# An antibody Fv against a Rieske domain-containing protein

The target, a Rieske domain-containing protein from a Pelagibacterales bacterium: MVNSNSNIYKGYNQAKPVGYDKEISHTNFGTPGGEYLRRYWHPVALTSEVSTTPLQIKILGEDLVIFKTTKNKIGLVHKNCPHRRASLVYGKCETNGIRCCYHGWLFSPDGEILETPGEDPDSKQAEQVRKKFKLGAYPIKEFNGIVFAYMGPPEKIPHFLIMMRMKFQIL

The starting Fv, with its heavy (HC) and light (LC) chains: VH: EVQLQQSGAELVRPGASVKLSCTASGFDINRYSIHWVKQRPEQGLEWIGRINIATDDIEYDPSFQGKATITADTSSNTAYLELSSLTSEDTAVYYCTRSGGFSRRPFAYWGQGTSVTVSS VL: DIQMTQSPASLSASVGETVTITCRASGNIYFFLAWYQQKQGKSPQLLVYNADDLADGVPSRFSGSGSGTQYSLKINSLQPEDFGSYYCQHHLVSTSWTFGGGTKLEVK

Folding the sequences together gives this model.
């Protein structure tokens, strides 16, 4: 892992605030409580709630969309499309991701730009868009009818099953 | 330094099973996916499958379903490939390699390969 | 699953020539295409990923291009160390990461 642009789950780094506001809640990004909670896999939805109809949720102060592709792959992404900030709640879930309703950009469940309709895919401008803009995404895991997400630094990710064993014994 | 150290050569009989190991040093496999690749003598590369270590999500190429079993042990920083019901078609070098669990950079670091010979 | 068709299967060229190897995917792989070099008796080494990103330490005479289902590796001004086998591979995350059949690049 030698290139920051190669990390596909950009949600944590894109969530960082530019400044600091003392009115931020105890669980928002950058607070001691928020940073502590982000170190764990957390339940974010029931598996039965996640479908090809995008669902808006708010976790740790972030507005997110959870969705399922037609191949049953689950994505948890930032709500606003990076192109024109249209809400992905109104997007269409397709085989390979979620398509924004405004200009039809297609994003994978891991937040990569797959299609930018109206752009020549071979052009330098399309290449720059793919490398400059990322939709924030978080890794997920389905377990026993519950969808969990990890919203902390990617390099600190705990092993899911080991964490579940330890958390059940402690909690 | 990033290294993937594979177990030694295997000479096995048809119908037996073999379990190959791939031990990582210089990194924690929990942050990565470990992949296995087959190369028969004088042949090309065949992707067998991968395990995402953090989630234990495993995927196999359809041609290796039922032949290959991929597991890992995070406490020993080791991934495994088990091959069952061996035939002469399983005679090959088997490589382990990694991809980021959270990056799309594919196989920059490879093990040295383990030769498996199935002889009747 | 996406199958990769690589051509040519073998190629003869002289030092100093420019060669191109191609790879066609059976479905859209959205620029998630890698190229590897393998010398006899060695593990493969990554050259290119994401269609056109050079891996660390790879000389600039190597370049990748393509989109959709069609991709190419170009080697400008071949050097003696460039002879060996070359493989493409798609690396679209939610699928098998299948390889092309390979191209053996031999000195003429």
């Amino acid at each position: 892992m030698v290139n920051s642009n190669s990390n596909i789950y950009k949600g944590y780094n894109q969530a960082k605030p530019v400044g600091y506001d003392k009115e931020i809640s105890h669980t928002n990004f950058g607070t001691p409580g928020g940073e502590y909670l982000r170190r764990y896999w957390h339940p974010v939805a029931l598996t039965s709630e996640v479908s090809t109809t995008p669902l808006q949720i708010k976790i740790l102060g972030e507005d997110l969309v959870i969705f399922k592709t037609t191949k049953n792959k689950i994505g948890l992404v930032h709500k606003n499309c990076p192109h024109r900030r249209a809400s992905l709640v109104y997007g269409k879930c397709e085989t390979n991701g979620i398509r924004c309703c405004y200009h039809g950009w297609l994003f994978s469940p891991d937040g990569e730009i797959l299609e930018t309709p109206g752009e020549d895919p071979d052009s330098k401008q399309a290449e720059q868009v793919r490398k400059k803009f990322k939709l924030g995404a978080y890794p997920i895991k389905e377990f026993n009818g519950i969808v969990f997400a990890y919203m902390g630094p990617p390099e600190k990710i705990p092993h899911f099953l080991i964490m579940m064993r330890m958390k059940f014994q402690i909690l | 330094e990033v290294q993937l150290q594979q177990s030694g050569a295997e000479l096995v009989r048809p119908g037996a099973s073999v379990k190959l190991s791939c031990t990582a040093s210089g990194f924690d496999i929990n942050r990565y996916s470990i992949h296995w690749v087959k190369q028969r003598p004088e042949q090309g590369l065949e992707w067998i499958g991968r395990i995402n270590i953090a989630t234990d999500d495993i995927e196999y190429d359809p041609s290796f379903q039922g032949k290959a079993t991929i597991t890992a042990d995070t406490s020993s920083n080791t991934a495994y490939l088990e091959l069952s019901s061996l035939t002469s078609e399983d005679t090959a070098v088997y490589y382990c390699t990694r991809s980021g669990g959270f990056s799309r950079r594919p196989f920059a670091y490879w093990g040295q390969g383990t030769s498996v010979t199935v002889s009747s | 699953d996406i199958q990769m068709t690589q051509s040519p299967a073998s190629l003869s060229a002289s030092v100093g020539e420019t060669v191109t190897i191609t790879c066609r995917a059976s479905g859209n792989i959205y620029f998630f295409l890698a190229w590897y070099q393998q010398k006899q008796g060695k593990s493969p080494q990554l050259l290119v990923y994401n269609a056109d990103d050079l891996a660390d330490g790879v000389p600039s005479r190597f370049s990748g291009s393509g989109s959709g289902t069609q991709y190419s590796l170009k080697i400008n001004s071949l050097q003696p160390e460039d002879f060996g086998s070359y493989y493409c591979q798609h690396h679209l995350v939610s699928t098998s990461w299948t390889f092309g059949g390979g191209t053996k690049l031999e000195v003429k």

All structures and binding effects here are computed, not measured. Numbering runs sequentially along each chain, with no antibody scheme. Binder residues always carry HC or LC; the rest belong to the target.

The site is mostly loops. The HC lies against Glu155 to Phe160, Lys141 and the N-terminal segment around Ile8, and reaches across to Asp110. The LC covers Asn96, Glu112 to Glu115 and a helix bearing Arg130. Each trial is compared with the baseline, the best design up to that point.

## CDR-H3 and CDR-L1

Trial 1 swaps HC serine 103 to glycine, which sharply lowers predicted affinity. This CDR-H3 serine only grazes Ser6 and Ile8, so lost contacts explain little, and the variant cannot be placed reliably on the target. Glycine may loosen a loop that has to position HC Phe102 and HC Arg104 on either side.

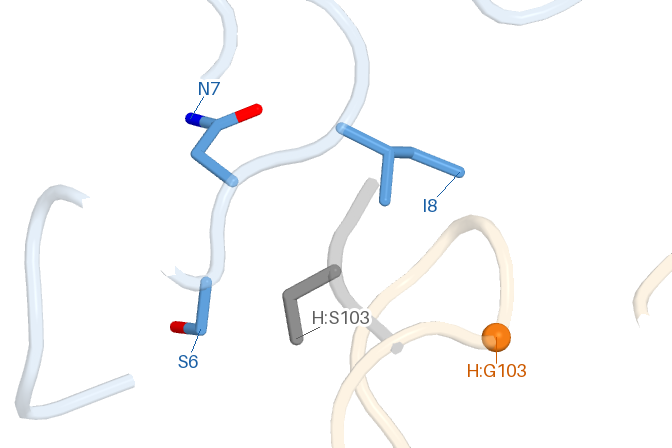
HC serine 103 to glycine, laid onto the earlier pose near Ser6, Asn7 and Ile8, with the old side chain gray, the new one orange and target residues blue. These views use one predicted model apiece and draw its polar contacts as dashes; the text goes by what most predictions agree on, which may be fewer bonds.

Trial 2 pairs LC tyrosine 30 to leucine with LC phenylalanine 31 to isoleucine, and predicted affinity is far lower. In CDR-L1, the tyrosine hydrogen-bonds to Asn96 and Glu115 and rests against Leu114 and Glu115, while the phenylalanine lies against Pro121 and Arg130. The replacements offer neither rings nor side-chain hydrogen bonds. No dependable pose emerges, and the two swaps cannot be judged separately.

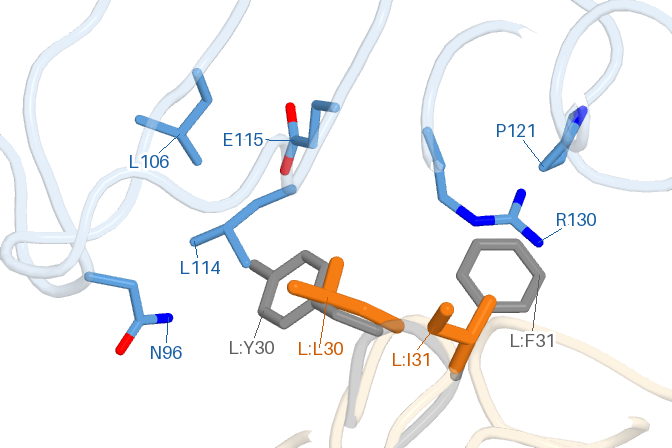
LC tyrosine 30 to leucine and LC phenylalanine 31 to isoleucine, laid onto the earlier pose near Asn96, Leu114, Glu115, Pro121 and Arg130.

For trial 3, think of HC serine 103 to isoleucine plus LC tyrosine 30 to valine as a major downgrade to predicted binding. The first puts a greasy side chain where a small polar one brushed the target, and the second removes the group that reaches Asn96 and Glu115. The binding mode becomes uncertain, and either swap could be responsible.

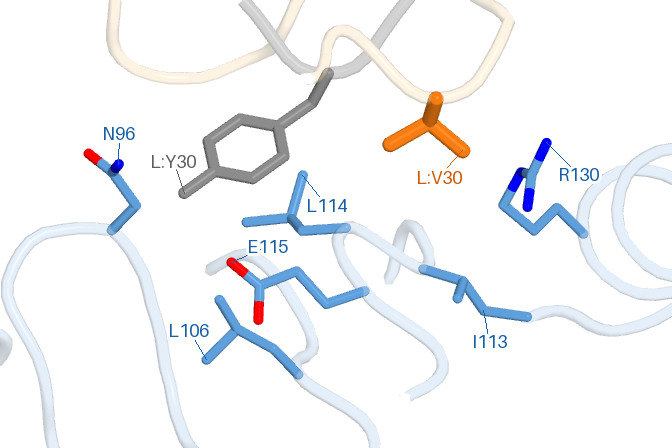
LC tyrosine 30 to valine, with Asn96, Leu114 and Glu115.

## CDR-H2 and the stretch around Ile157

Carrying HC alanine 54 to threonine in trial 4, the binder forms a much weaker modelled interaction than the baseline. The alanine nestles against Ile157, and its backbone hydrogen-bonds to the backbone of Phe160. Such a bond needs the chains to lie close, so even threonine's modest branch may be too much, although the variant gives no trustworthy pose to confirm it.

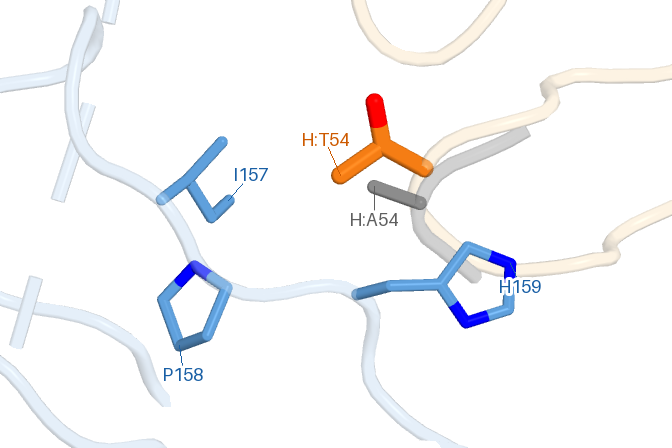
HC alanine 54 to threonine, with Ile157, Pro158 and His159.

Trial 5 combines HC alanine 54 to leucine with LC serine 94 to valine, and greatly lowers predicted affinity. The serine, in CDR-L3, touches Lys73 in the baseline; the variant finds no settled position. Leucine would match Ile157 chemically, yet the result fits the idea that HC position 54 is short of room. The LC swap may also contribute.

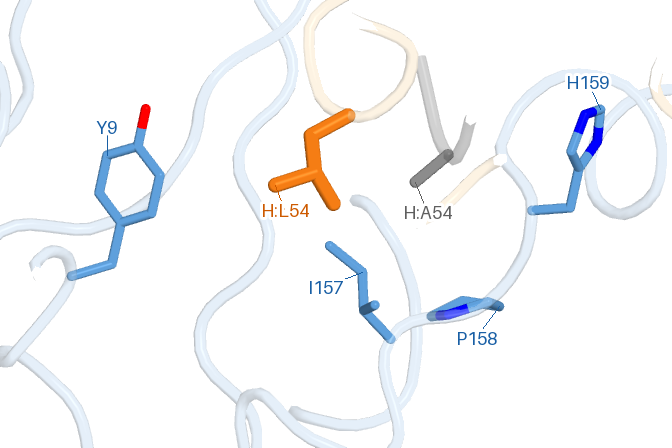
HC alanine 54 to leucine, with Tyr9, Ile157, Pro158 and His159.

## The aromatic contacts and their neighbours

Trial 6 makes one swap, LC tyrosine 30 to isoleucine, and computed affinity is far below the baseline. Isoleucine could in principle pack with Leu114, but it has no hydroxyl for Asn96 or Glu115, and the complex is no longer modelled with confidence. Hydrophobicity alone appears insufficient on this partly polar surface.

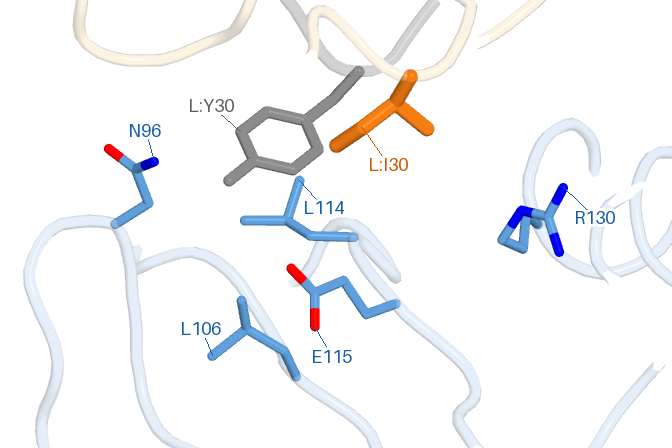
LC tyrosine 30 to isoleucine, with Asn96, Leu106, Leu114 and Glu115.

In trial 7, LC tyrosine 30 to valine on its own is a steep downgrade to expected binding. Valine is shorter still, probably falls short of the surface the ring covers, and again leaves the pose unresolved. This swap would be enough to account for trial 3, which therefore says little about isoleucine at HC position 103.

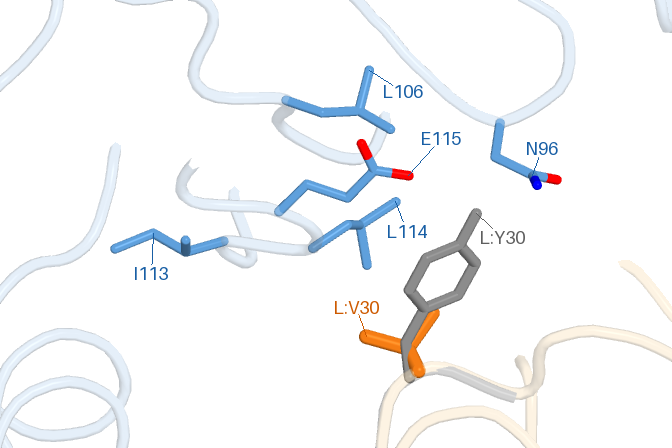
LC tyrosine 30 to valine, laid onto the earlier pose near Asn96, Leu114 and Glu115.

With HC phenylalanine 102 to tryptophan and LC phenylalanine 31 to methionine, trial 8 gives a weaker predicted interaction. HC Phe102 sits among Tyr9, Pro139 and Ile157 and makes a backbone hydrogen bond with Ile8. Tryptophan may overfill that hydrophobic niche, or flexible methionine may cover Pro121 and Arg130 less well. Without a reliable pose or single swaps, the cause stays open.

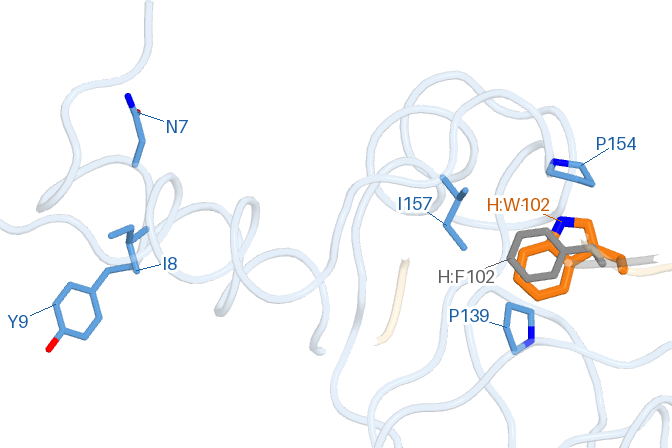
HC phenylalanine 102 to tryptophan, with Ile8, Tyr9, Pro139 and Ile157.

Trial 9 swaps HC serine 103 to methionine and cuts predicted affinity heavily. A longer side chain might have built on the faint contact with Ser6 and Ile8, but the variant has no convincing placement. Since both removing and lengthening this side chain are costly, its size or its hydroxyl may matter to the loop itself.

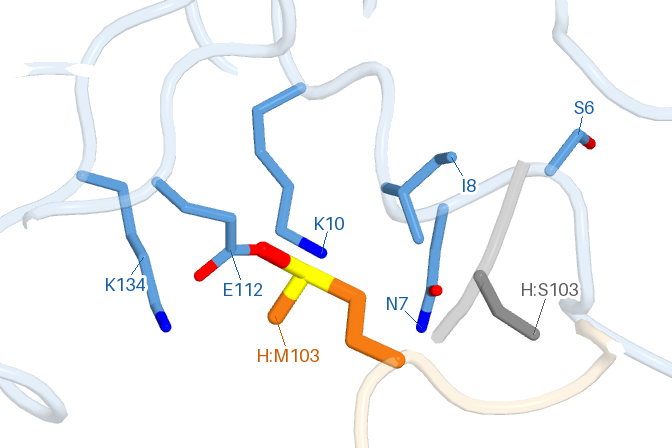
HC serine 103 to methionine, with Ser6, Asn7, Ile8 and Lys10.

## The CDR1 loops of both chains

Trial 10 swaps HC arginine 31 to tyrosine, and predicted affinity is higher. In CDR-H1, the arginine only leans on Glu155, forming no salt bridge despite the opposite charges. Tyrosine hydrogen-bonds to the Glu155 backbone and lies along Glu155, Lys156 and Ile157. The broad ring probably suits this loop better than a flexible charged chain does. Elsewhere, HC Arg104 gains a hydrogen bond to Ser108. This design becomes the baseline.

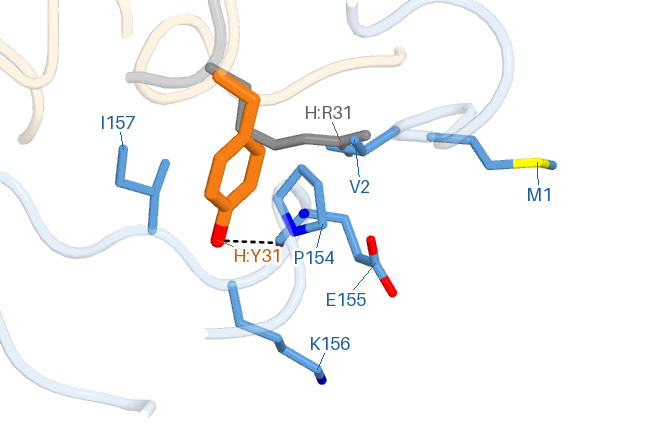
HC arginine 31 to tyrosine, with Glu155, Lys156 and Ile157.

For trial 11, think of HC tyrosine 32 to methionine together with LC phenylalanine 32 to methionine as a large downgrade to modelled binding. The tyrosine just skims Val2, whereas the phenylalanine presses against Glu112 and Leu114. The variant's pose is unreliable. Losing the LC ring is the more obvious cost, but the HC ring could support its own loop, so neither can be singled out.

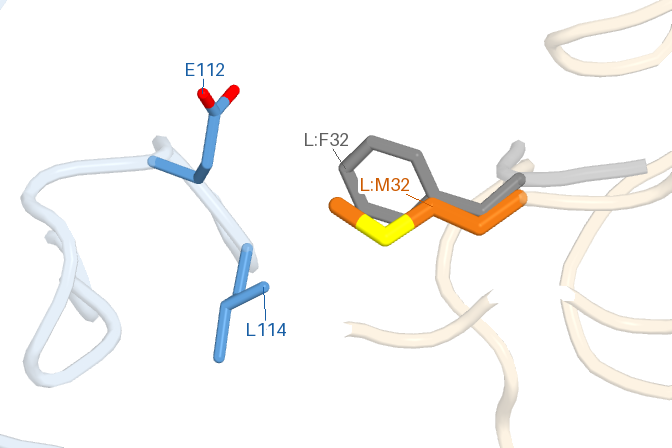
LC phenylalanine 32 to methionine, with Glu112 and Leu114.

Carrying LC tyrosine 30 to arginine in trial 12, the binder is predicted to interact far more weakly. In the current baseline, the tyrosine hydrogen-bonds to Asn96 and lies against Leu114 and Glu115. Arginine has length, hydrogen-bond donors and a charge complementary to Glu115, yet no clear pose results. Taken with the aliphatic swaps, this suggests that the flat, rigid shape of tyrosine matters.

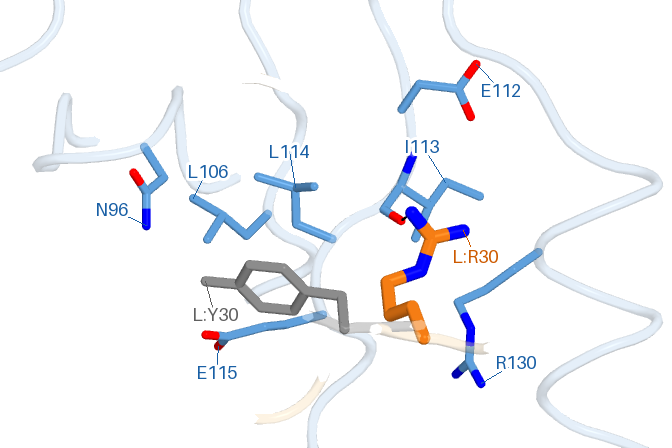
LC tyrosine 30 to arginine, with Asn96, Glu112, Leu114 and Glu115.

## The surface from Asp110 to Arg130

Trial 13 combines LC phenylalanine 31 to arginine with LC valine 93 to aspartate, and raises predicted affinity. The new arginine rests against Arg130, as the phenylalanine did, but brings two positive charges together. In CDR-L3, the valine hardly reached Asp110, and the aspartate now puts a negative charge near it. HC Arg104 also loses its packing with Glu112.

These contacts do not explain the gain. Arginines can stack, and solvent can soften repulsion, but that would account only for tolerance. Neither swap can take the credit alone, and both go forward into the new baseline.

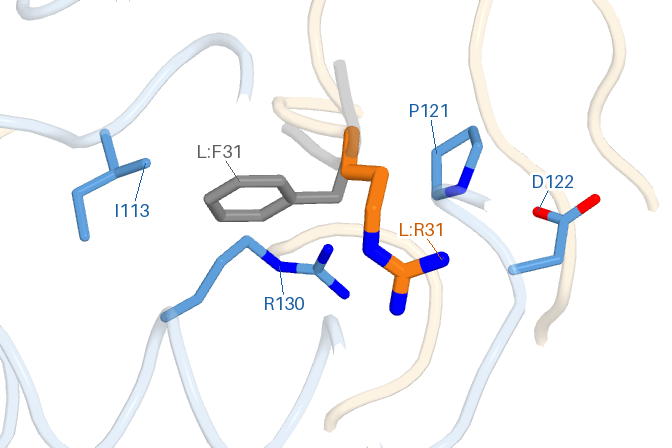
LC phenylalanine 31 to arginine, with Pro121, Asp122 and Arg130.

Trial 14 swaps HC serine 103 to threonine, and computed affinity is similar to the baseline. The serine by now has no persistent target contact, while threonine touches Asn7 and Ile8 without evident benefit. Unlike glycine, isoleucine and methionine, tried on the starting design, it keeps a small hydroxyl-bearing side chain, which may be what the loop needs. The serine stays.

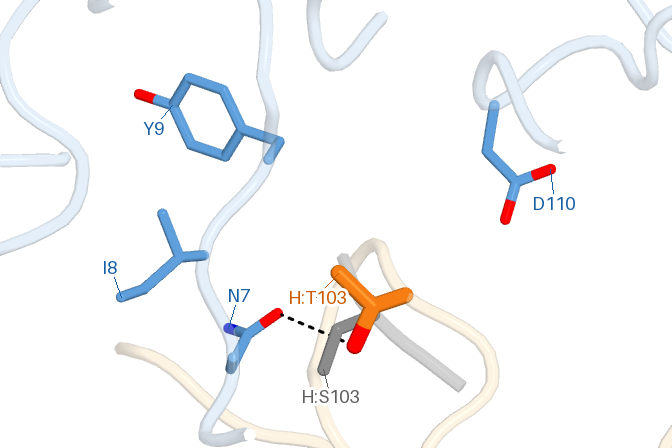
HC serine 103 to threonine, with Asn7, Ile8 and Tyr9.

In trial 15, LC phenylalanine 32 to glycine is a downgrade to predicted binding. The ring's contacts with Glu112 and Leu114 disappear, and glycine makes no lasting ones of its own. HC Arg104 regains its packing with Glu112, apparently without making up for the lost ring. The baseline is unchanged.

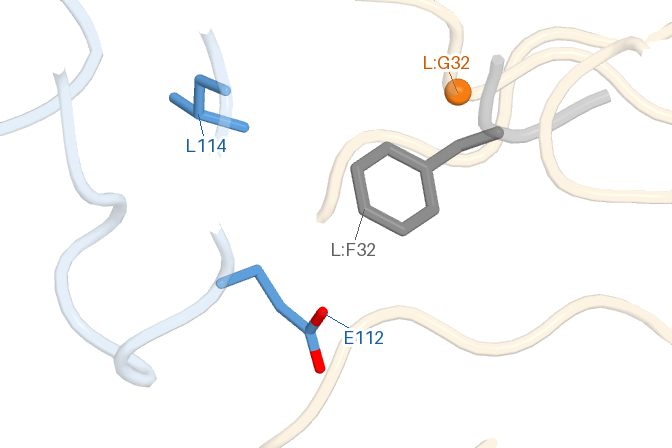
LC phenylalanine 32 to glycine, with Glu112 and Leu114.

## The whole interface

The best design is that of trial 13, carrying HC arginine 31 to tyrosine, LC phenylalanine 31 to arginine and LC valine 93 to aspartate. It is predicted to bind far better than the start, with moderate confidence in the modelled interface.

Its sequence: VH: EVQLQQSGAELVRPGASVKLSCTASGFDINYYSIHWVKQRPEQGLEWIGRINIATDDIEYDPSFQGKATITADTSSNTAYLELSSLTSEDTAVYYCTRSGGFSRRPFAYWGQGTSVTVSS VL: DIQMTQSPASLSASVGETVTITCRASGNIYRFLAWYQQKQGKSPQLLVYNADDLADGVPSRFSGSGSGTQYSLKINSLQPEDFGSYYCQHHLDSTSWTFGGGTKLEVK

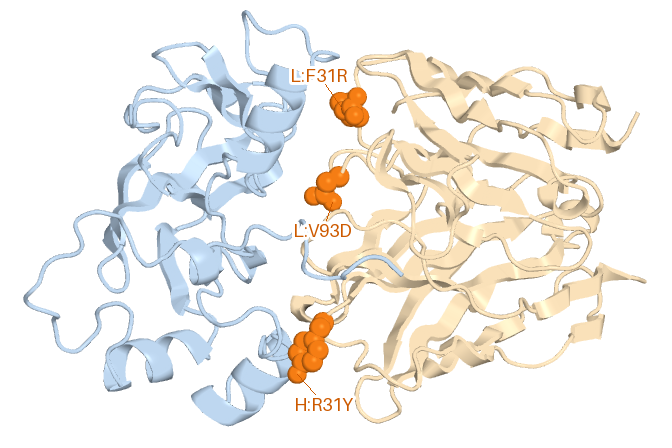
The final complex, with the target pale blue, the binder pale orange and the side chains that differ from the start as orange spheres.

On the HC side, the predictions favor tyrosine at position 31 along Glu155 to Ile157, and a small alanine at position 54, close to Ile157 and the Phe160 backbone. They favor keeping phenylalanine at HC 102 against Pro139 and Ile157, though it was never changed alone, and serine or threonine at HC 103. The salt bridges from HC Asp57 to Lys141 and HC Arg104 to Asp110 persist, as do hydrogen bonds from HC Ile53 and HC Asp56 to His159, but none of these residues was varied.

On the LC side, the predictions favor tyrosine at position 30 and phenylalanine at position 32, covering Asn96, Glu112, Leu114 and Glu115. In the final model the tyrosine packs there without its earlier hydrogen bonds, another hint that the ring matters. LC Arg31 and LC Asp93 are favored as a pair, for reasons that remain unclear.

The swaps to avoid, by these predictions, are aliphatic residues or arginine at LC 30, loss of the ring at LC 32, extra bulk at HC 54, and glycine or a long hydrophobic side chain at HC 103.